The target is a BrnT family toxin from Acidobacteriota, possibly just one domain of it.

Target sequence: MKFEWDATNVSHIARHKVTPDEAEQALRNDPFDLCYEMVGGEERWTSIGHADNLRVLLLVWTLRGEEVVRVVTARGASKTAGRVYLREKGFGL

Starting binder: METEMERRERIFEMMFSAIVKEIAEIGDEASKKFLEQLEKIKKEIEKIEDDEERMRKKVKLLSFVAYVLESGYDLSKIDEEEIEEFINQ

Co-folded model of the target and the binder:
């Protein structure tokens, strides 16, 4: 899985204190896919996943080509929604 | 065996319930009215027969609530029409 980062999407997720590394980790750590939509001819998926330090993120992403992921936006899940996610992943909280 | 859509619905319900509890802990009249509006809209979304459209709107509802809580927006200023406009984008 490869990622497309530029100043635009890096700055978008930085507003929610999310780094590219955290977003990549969340999408690599077997996230839960929540929904799919078509926006202006672009496919978008929404997922919830965790960074390696167990920070839980809500992410919107798209595909640029066959193997390149572009994160459109990402933000931290609420404290209680994050606990629900971690319990479902088997982290015993 | 649970299907992928059943899993998405279950995860939404668990997250929505957790957020409702978080808002209920505020305990004021504005938060109570906001919760009533959320539940009403959630029930309307549940009537949608198309699974993908239903889940898309449920995710937008969660996103709206997360935005409101993160920004510290005044809950007394939010009405049902604003919520519906957000989820129907």

Every structure and binding outcome here is a computed prediction, with no experiment behind it.

## Positions 8, 11 and 70

Is R8->E/I11->L/E70->S in the binder predicted to enhance affinity, leave it alone or harm it? Harm it. In the starting design, our first parent, R8 hydrogen-bonds to the backbone of target D33, I11 rests on target F32, and E70 forms a salt bridge with target R75. The candidate has no reliable bound structure, and no single substitution can be blamed.

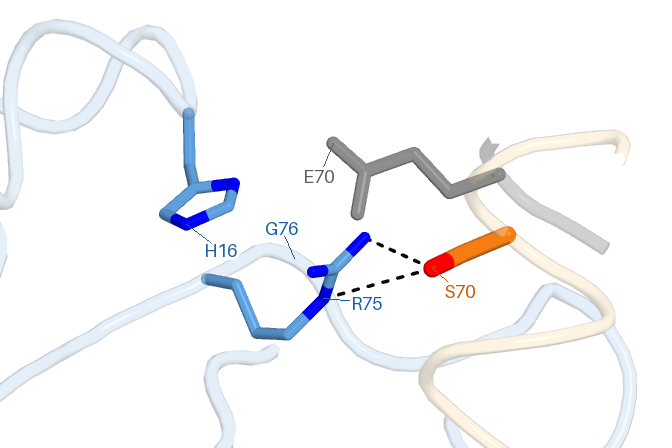
E70->S near target H16, R75 and G76, with the old side chain gray, the new one orange and target residues blue. Here and below, any dashes link polar atoms that lie close in one sampled model; a bond that most other predictions lack is treated as absent in the text.

## Position 10

If R10->Q were the only difference from the parent, would predicted binding stay the same? No, it would decrease. R10, on the binder's first helix, forms a salt bridge with target E88. The candidate's placement is uncertain, but neutral glutamine cannot replace that charge pairing, which probably helps anchor the helix.

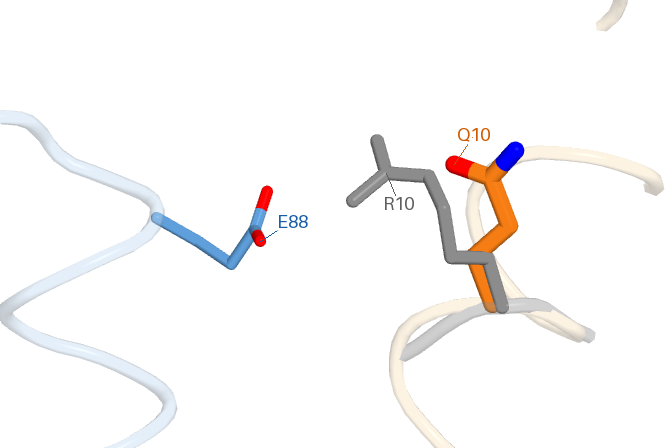
R10->Q beside target E88, with the candidate laid onto the parent's pose.

## Position 60

Briefly: K60->N and predicted binding? No real effect. K60, on the binder's third helix, pairs with target E37, while asparagine makes no lasting contact. This salt bridge appears dispensable.

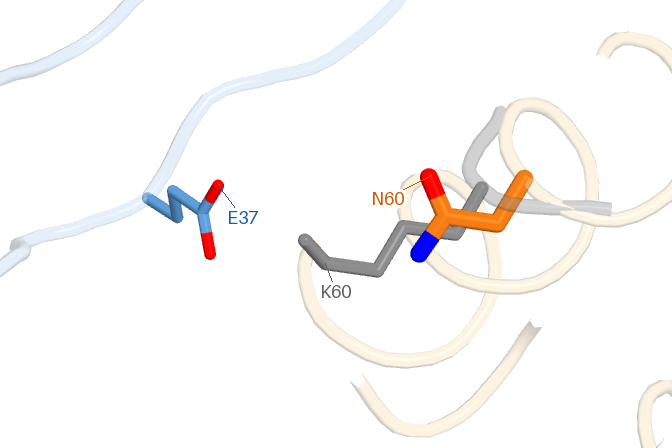
K60->N beside target E37.

## Positions 8, 10 and 15

In what direction, if any, would R8->W/R10->H/M15->I move predicted binding? Downward. The parent's M15 nestles against target I48 and A81, while the candidate cannot be placed with confidence. Giving up R10's charge again is a plausible cause, though the other substitutions may contribute.

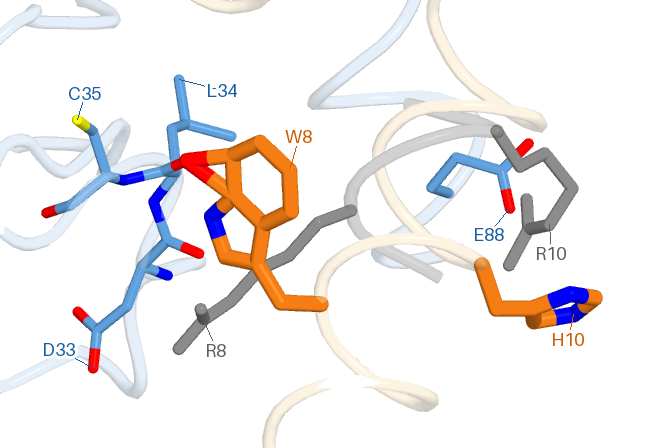
R8->W/R10->H near target D33, L34, C35 and E88.

## Position 66

Suppose the parent acquires A66->N: which way does modelled binding go? Upward, by a wide margin. Alanine only grazes target R75. Asparagine hydrogen-bonds to the backbone of target G76 and S78 and lies against A77, where a strand runs into a loop. Its amide likely satisfies exposed backbone groups that a methyl cannot. Binder L69 also gains contact with target S78, although the E70 salt bridge disappears. This candidate becomes the parent.

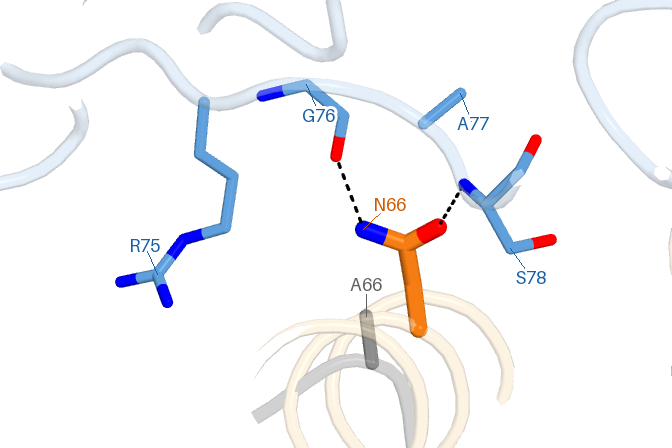
A66->N beside target R75, G76, A77 and S78.

## Position 18

How's predicted binding affected by A18->G? It isn't, really. Alanine brushes target T80 and V84, and glycine brushes only T80. Binder E22 also stops packing on T80. The methyl seems to add little, and the parent stays.

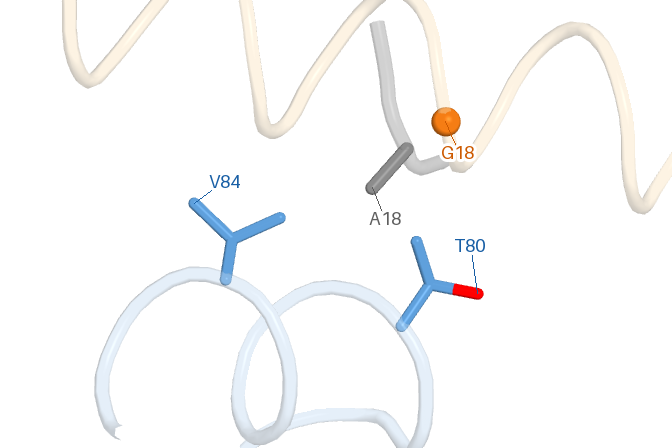
A18->G near target T80 and V84.

## Position 71

Is the predicted effect of S71->D enhancing, neutral or detrimental? Enhancing. Serine has no regular partner, whereas aspartate forms a salt bridge with target R75. That arginine lost its pairing with binder E70 earlier, so restoring an acidic neighbor probably explains the gain. D71 is carried forward.

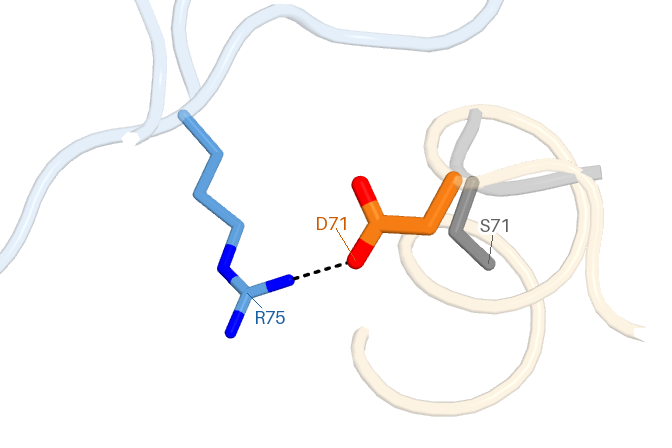
S71->D beside target R75.

## Position 8

With R8->Q as the only change, would computed binding remain the same? Yes, roughly. Glutamine keeps arginine's hydrogen bond to the target D33 backbone and its packing on L34, and adds a bond to the L34 backbone. Hydrogen bonding seems to suffice here without a positive charge. The parent keeps R8.

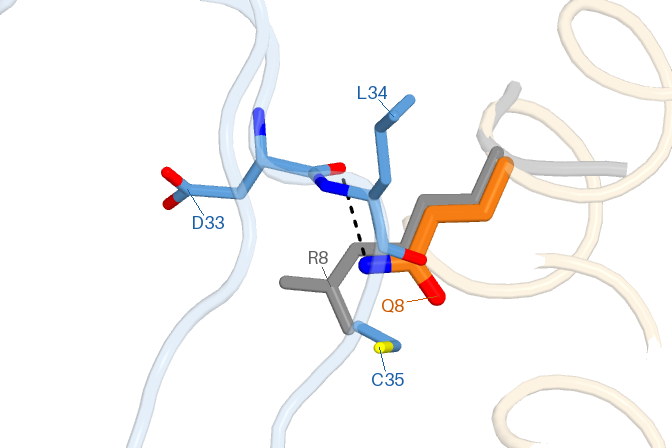
R8->Q beside target D33, L34 and C35.

## Positions 7, 8 and 22

In short: R7->W/R8->H/E22->Y and predicted binding? It suffers badly. In the parent, R7 leans on target F32, R8 bonds to the backbone of target D33, and E22 hydrogen-bonds to target T80. Three rings may fit poorly where flexible chains sat, but no dependable complex emerges to show which matters.

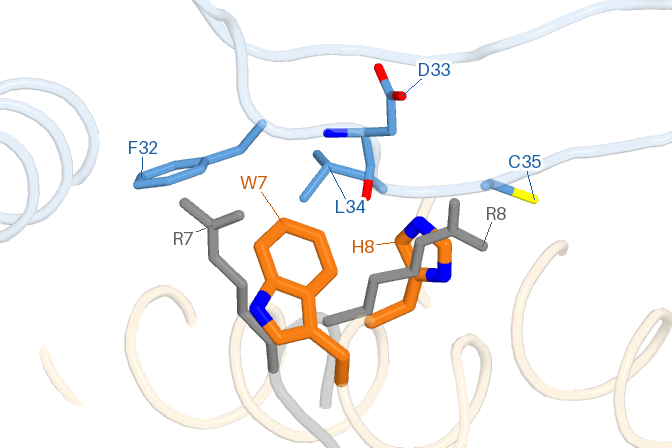
R7->W/R8->H near target F32, D33, L34 and C35.

## Positions 7, 11 and 60

Which way, if any, would R7->Y/I11->L/K60->P shift modelled binding? Sharply downward. Y7 and L11 both retain contact with target F32, and L11 adds L34. P60 loses the bridge to target E37, but that loss was tolerated with asparagine. Proline disrupting the third helix is a likelier explanation, though it is not tested alone.

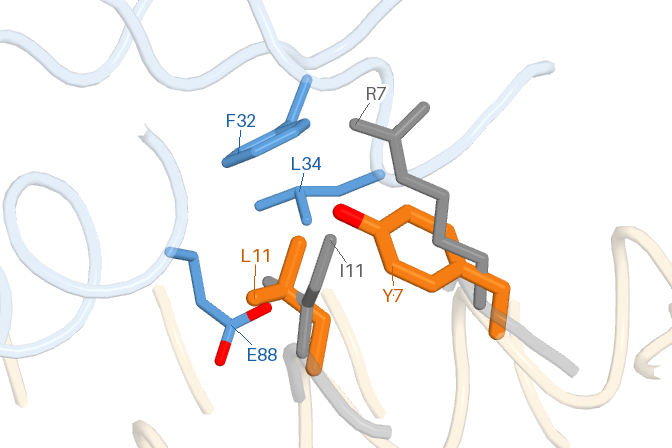
R7->Y/I11->L near target F32, L34 and E88.

## Position 18 again

If the parent picks up A18->H, where does predicted binding head? Steeply downward. Alanine sits against target T80, whereas histidine rests on V84. Binder E22 loses its packing on target T80, and binder N66 its packing on target L58. Since glycine was tolerated, the ring probably crowds a spot suited to small residues.

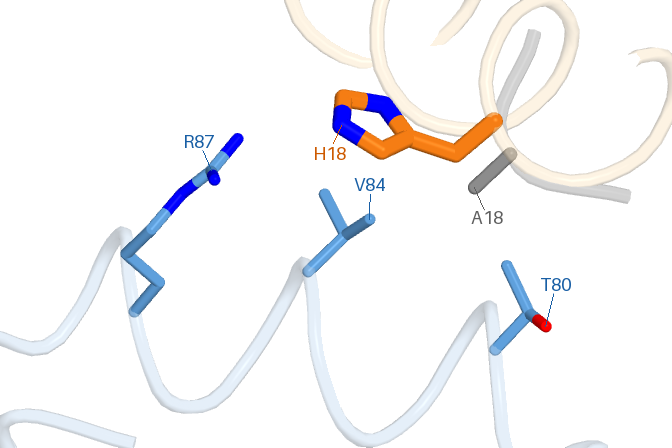
A18->H near target T80, V84 and R87.

## Position 19

How does predicted binding respond to I19->V? Positively. Both side chains only skim target S78, T80 and A81, but binder A18 gains a hydrogen bond to T80 through its own backbone. The smaller valine may let the two helices settle together. V19 joins the parent.

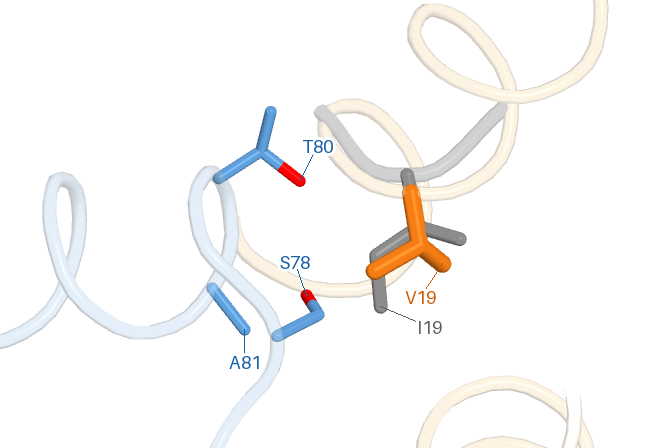
I19->V near target S78, T80 and A81.

## Position 67

Would Y67->A count as enhancing, neutral or detrimental for predicted affinity? Enhancing. Tyrosine packs against target R75, which alanine hardly reaches. Elsewhere, binder I11 gains contact with target E88, and binder M15 and A18 with target A81. Meanwhile, binder A18 and E22 lose hydrogen bonds to target T80, and binder N66 loses contact with target L58. Removing the ring may let the binder reseat, though this mixed exchange does not fully explain the gain. A67 is kept.

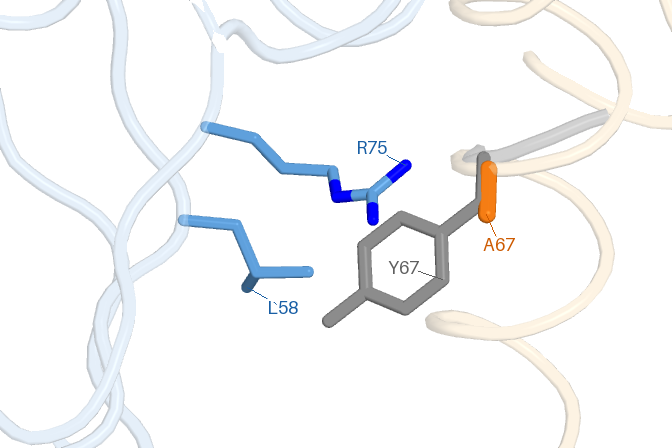
Y67->A near target L58 and R75.

## Position 11

If only I11->T changed, would predicted binding hold steady? Yes, more or less. Threonine still touches target F32 and L34 but no longer E88. Binder R8 trades its bond to the target D33 backbone for a salt bridge with that residue, while binder R7 and M15 each lose a contact. The changes apparently balance, and I11 stays.

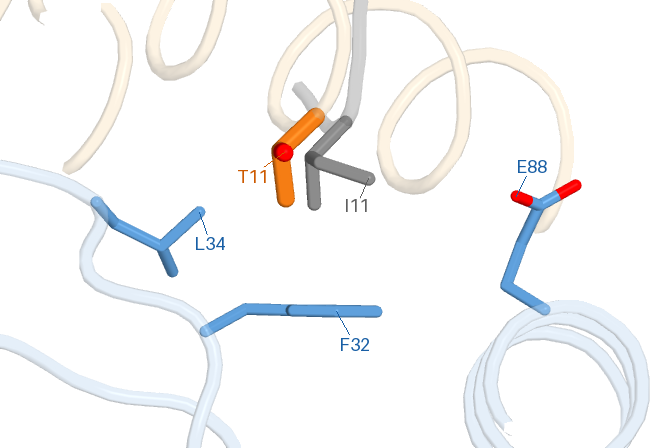
I11->T near target F32, L34 and E88.

## Positions 8, 22 and 70

Briefly: R8->Q/E22->D/E70->Q and modelled binding? It improves. Q8 preserves arginine's contacts. E22 already bonds to target S78 and the T80 backbone, and the shorter D22 adds hydrogen bonds to the T80 side chain and K79 backbone. Aspartate is well suited to capping the start of a helix like this one. Q70 keeps glutamate's packing along target G76 to S78, and its amide can donate the new hydrogen bond to the G76 backbone. Binder N66 also regains target L58. The credit cannot be divided, and all three are carried forward.

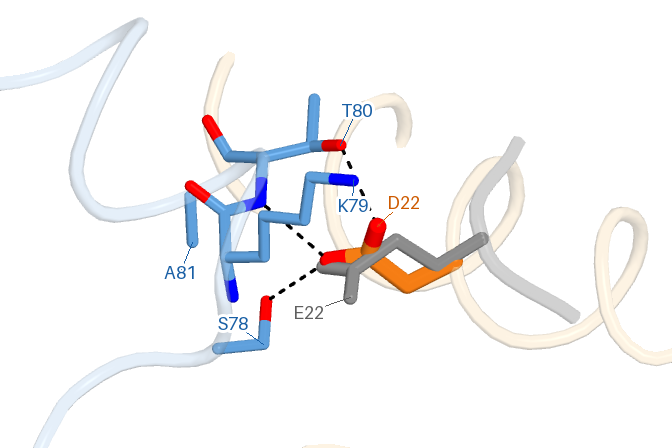
E22->D beside target S78, K79, T80 and A81.

## Position 63

In what direction would S63->M push predicted binding? Neither way, appreciably. Serine makes glancing contact with target T46 and L58, while methionine reaches target V60. There seems to be room for a larger hydrophobic group but little reward, so S63 stays.

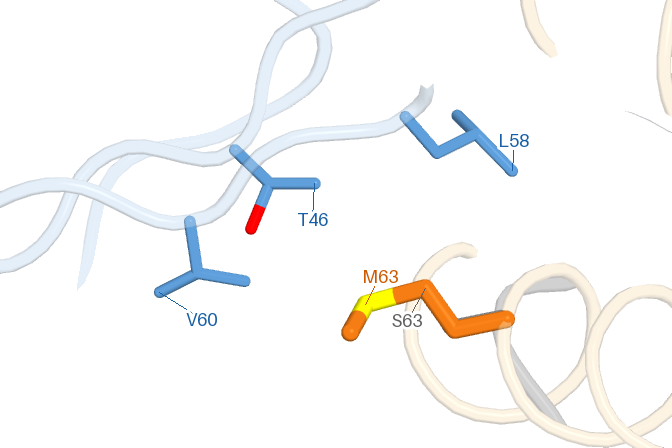
S63->M near target T46, L58 and V60.

## Positions 8, 18 and 22

Imagine the parent with Q8->R/A18->Q/D22->E: which way would computed binding move? Downward, most likely. R8 matches glutamine's contacts. Q18 gives up target A81 for V84 and bonds to T80 through its own backbone. E22 loses aspartate's bond to the target K79 backbone, and binder I11 slips off target L34. Bulk at 18 and a poorer helix cap are both plausible causes.

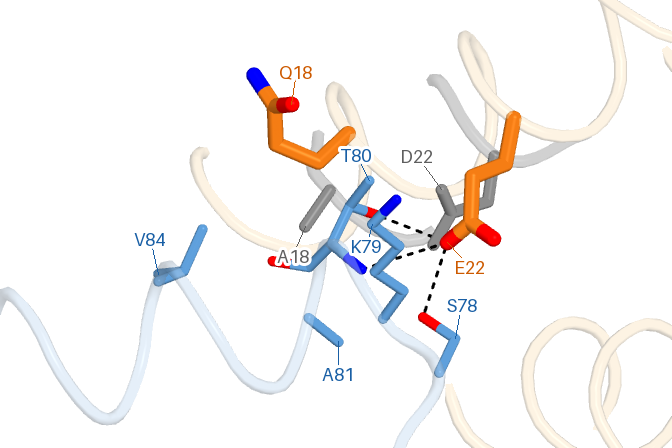
A18->Q/D22->E near target S78, K79, T80, A81 and V84.

## What the target wants

The best design carries R8->Q/I19->V/E22->D/A66->N/Y67->A/E70->Q/S71->D. It is predicted to bind far better than the start, with a confidently modelled interface.

Final binder: METEMERQERIFEMMFSAVVKDIAEIGDEASKKFLEQLEKIKKEIEKIEDDEERMRKKVKLLSFVNAVLQDGYDLSKIDEEEIEEFINQ

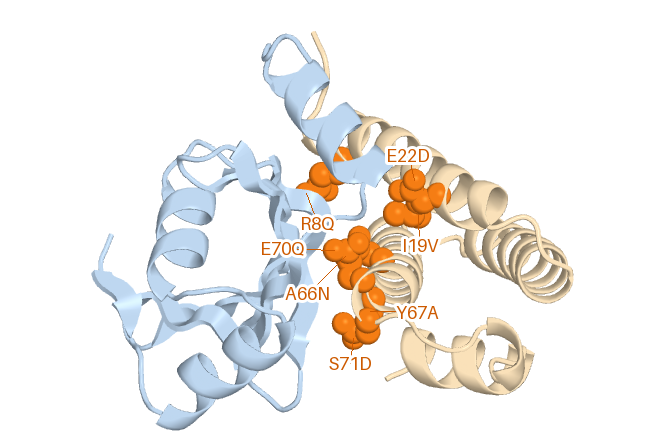
The final complex, with the target pale blue, the binder pale orange and side chains that differ from the start as orange spheres.

The predictions favor polar side chains that meet the target's exposed backbone. Binder N66, bonding to target G76 and S78, is the clearest case. Binder D22 at target S78 to T80 and Q70 at G76 fit the theme, though they were only tested within a group. Binder position 8 can reach the target D33 backbone with glutamine or arginine.

Two charge pairs are favored: binder R10 with target E88, and binder D71 with target R75. The bridge from binder K60 looks optional.

Hydrophobic packing comes from binder I11 on target F32 and L34, M14 and M15 on the helix around target V84, and V59 on target L34, C35 and T46. Of these, only position 11 was varied alone, and it tolerates threonine.

Finally, the predictions favor modest side chains: alanine or glycine at binder position 18, valine at 19 and alanine at 67. They argue against bulk at 18, against removing R10's charge and, less certainly, against proline in the third helix or several aromatic substitutions at once in the first.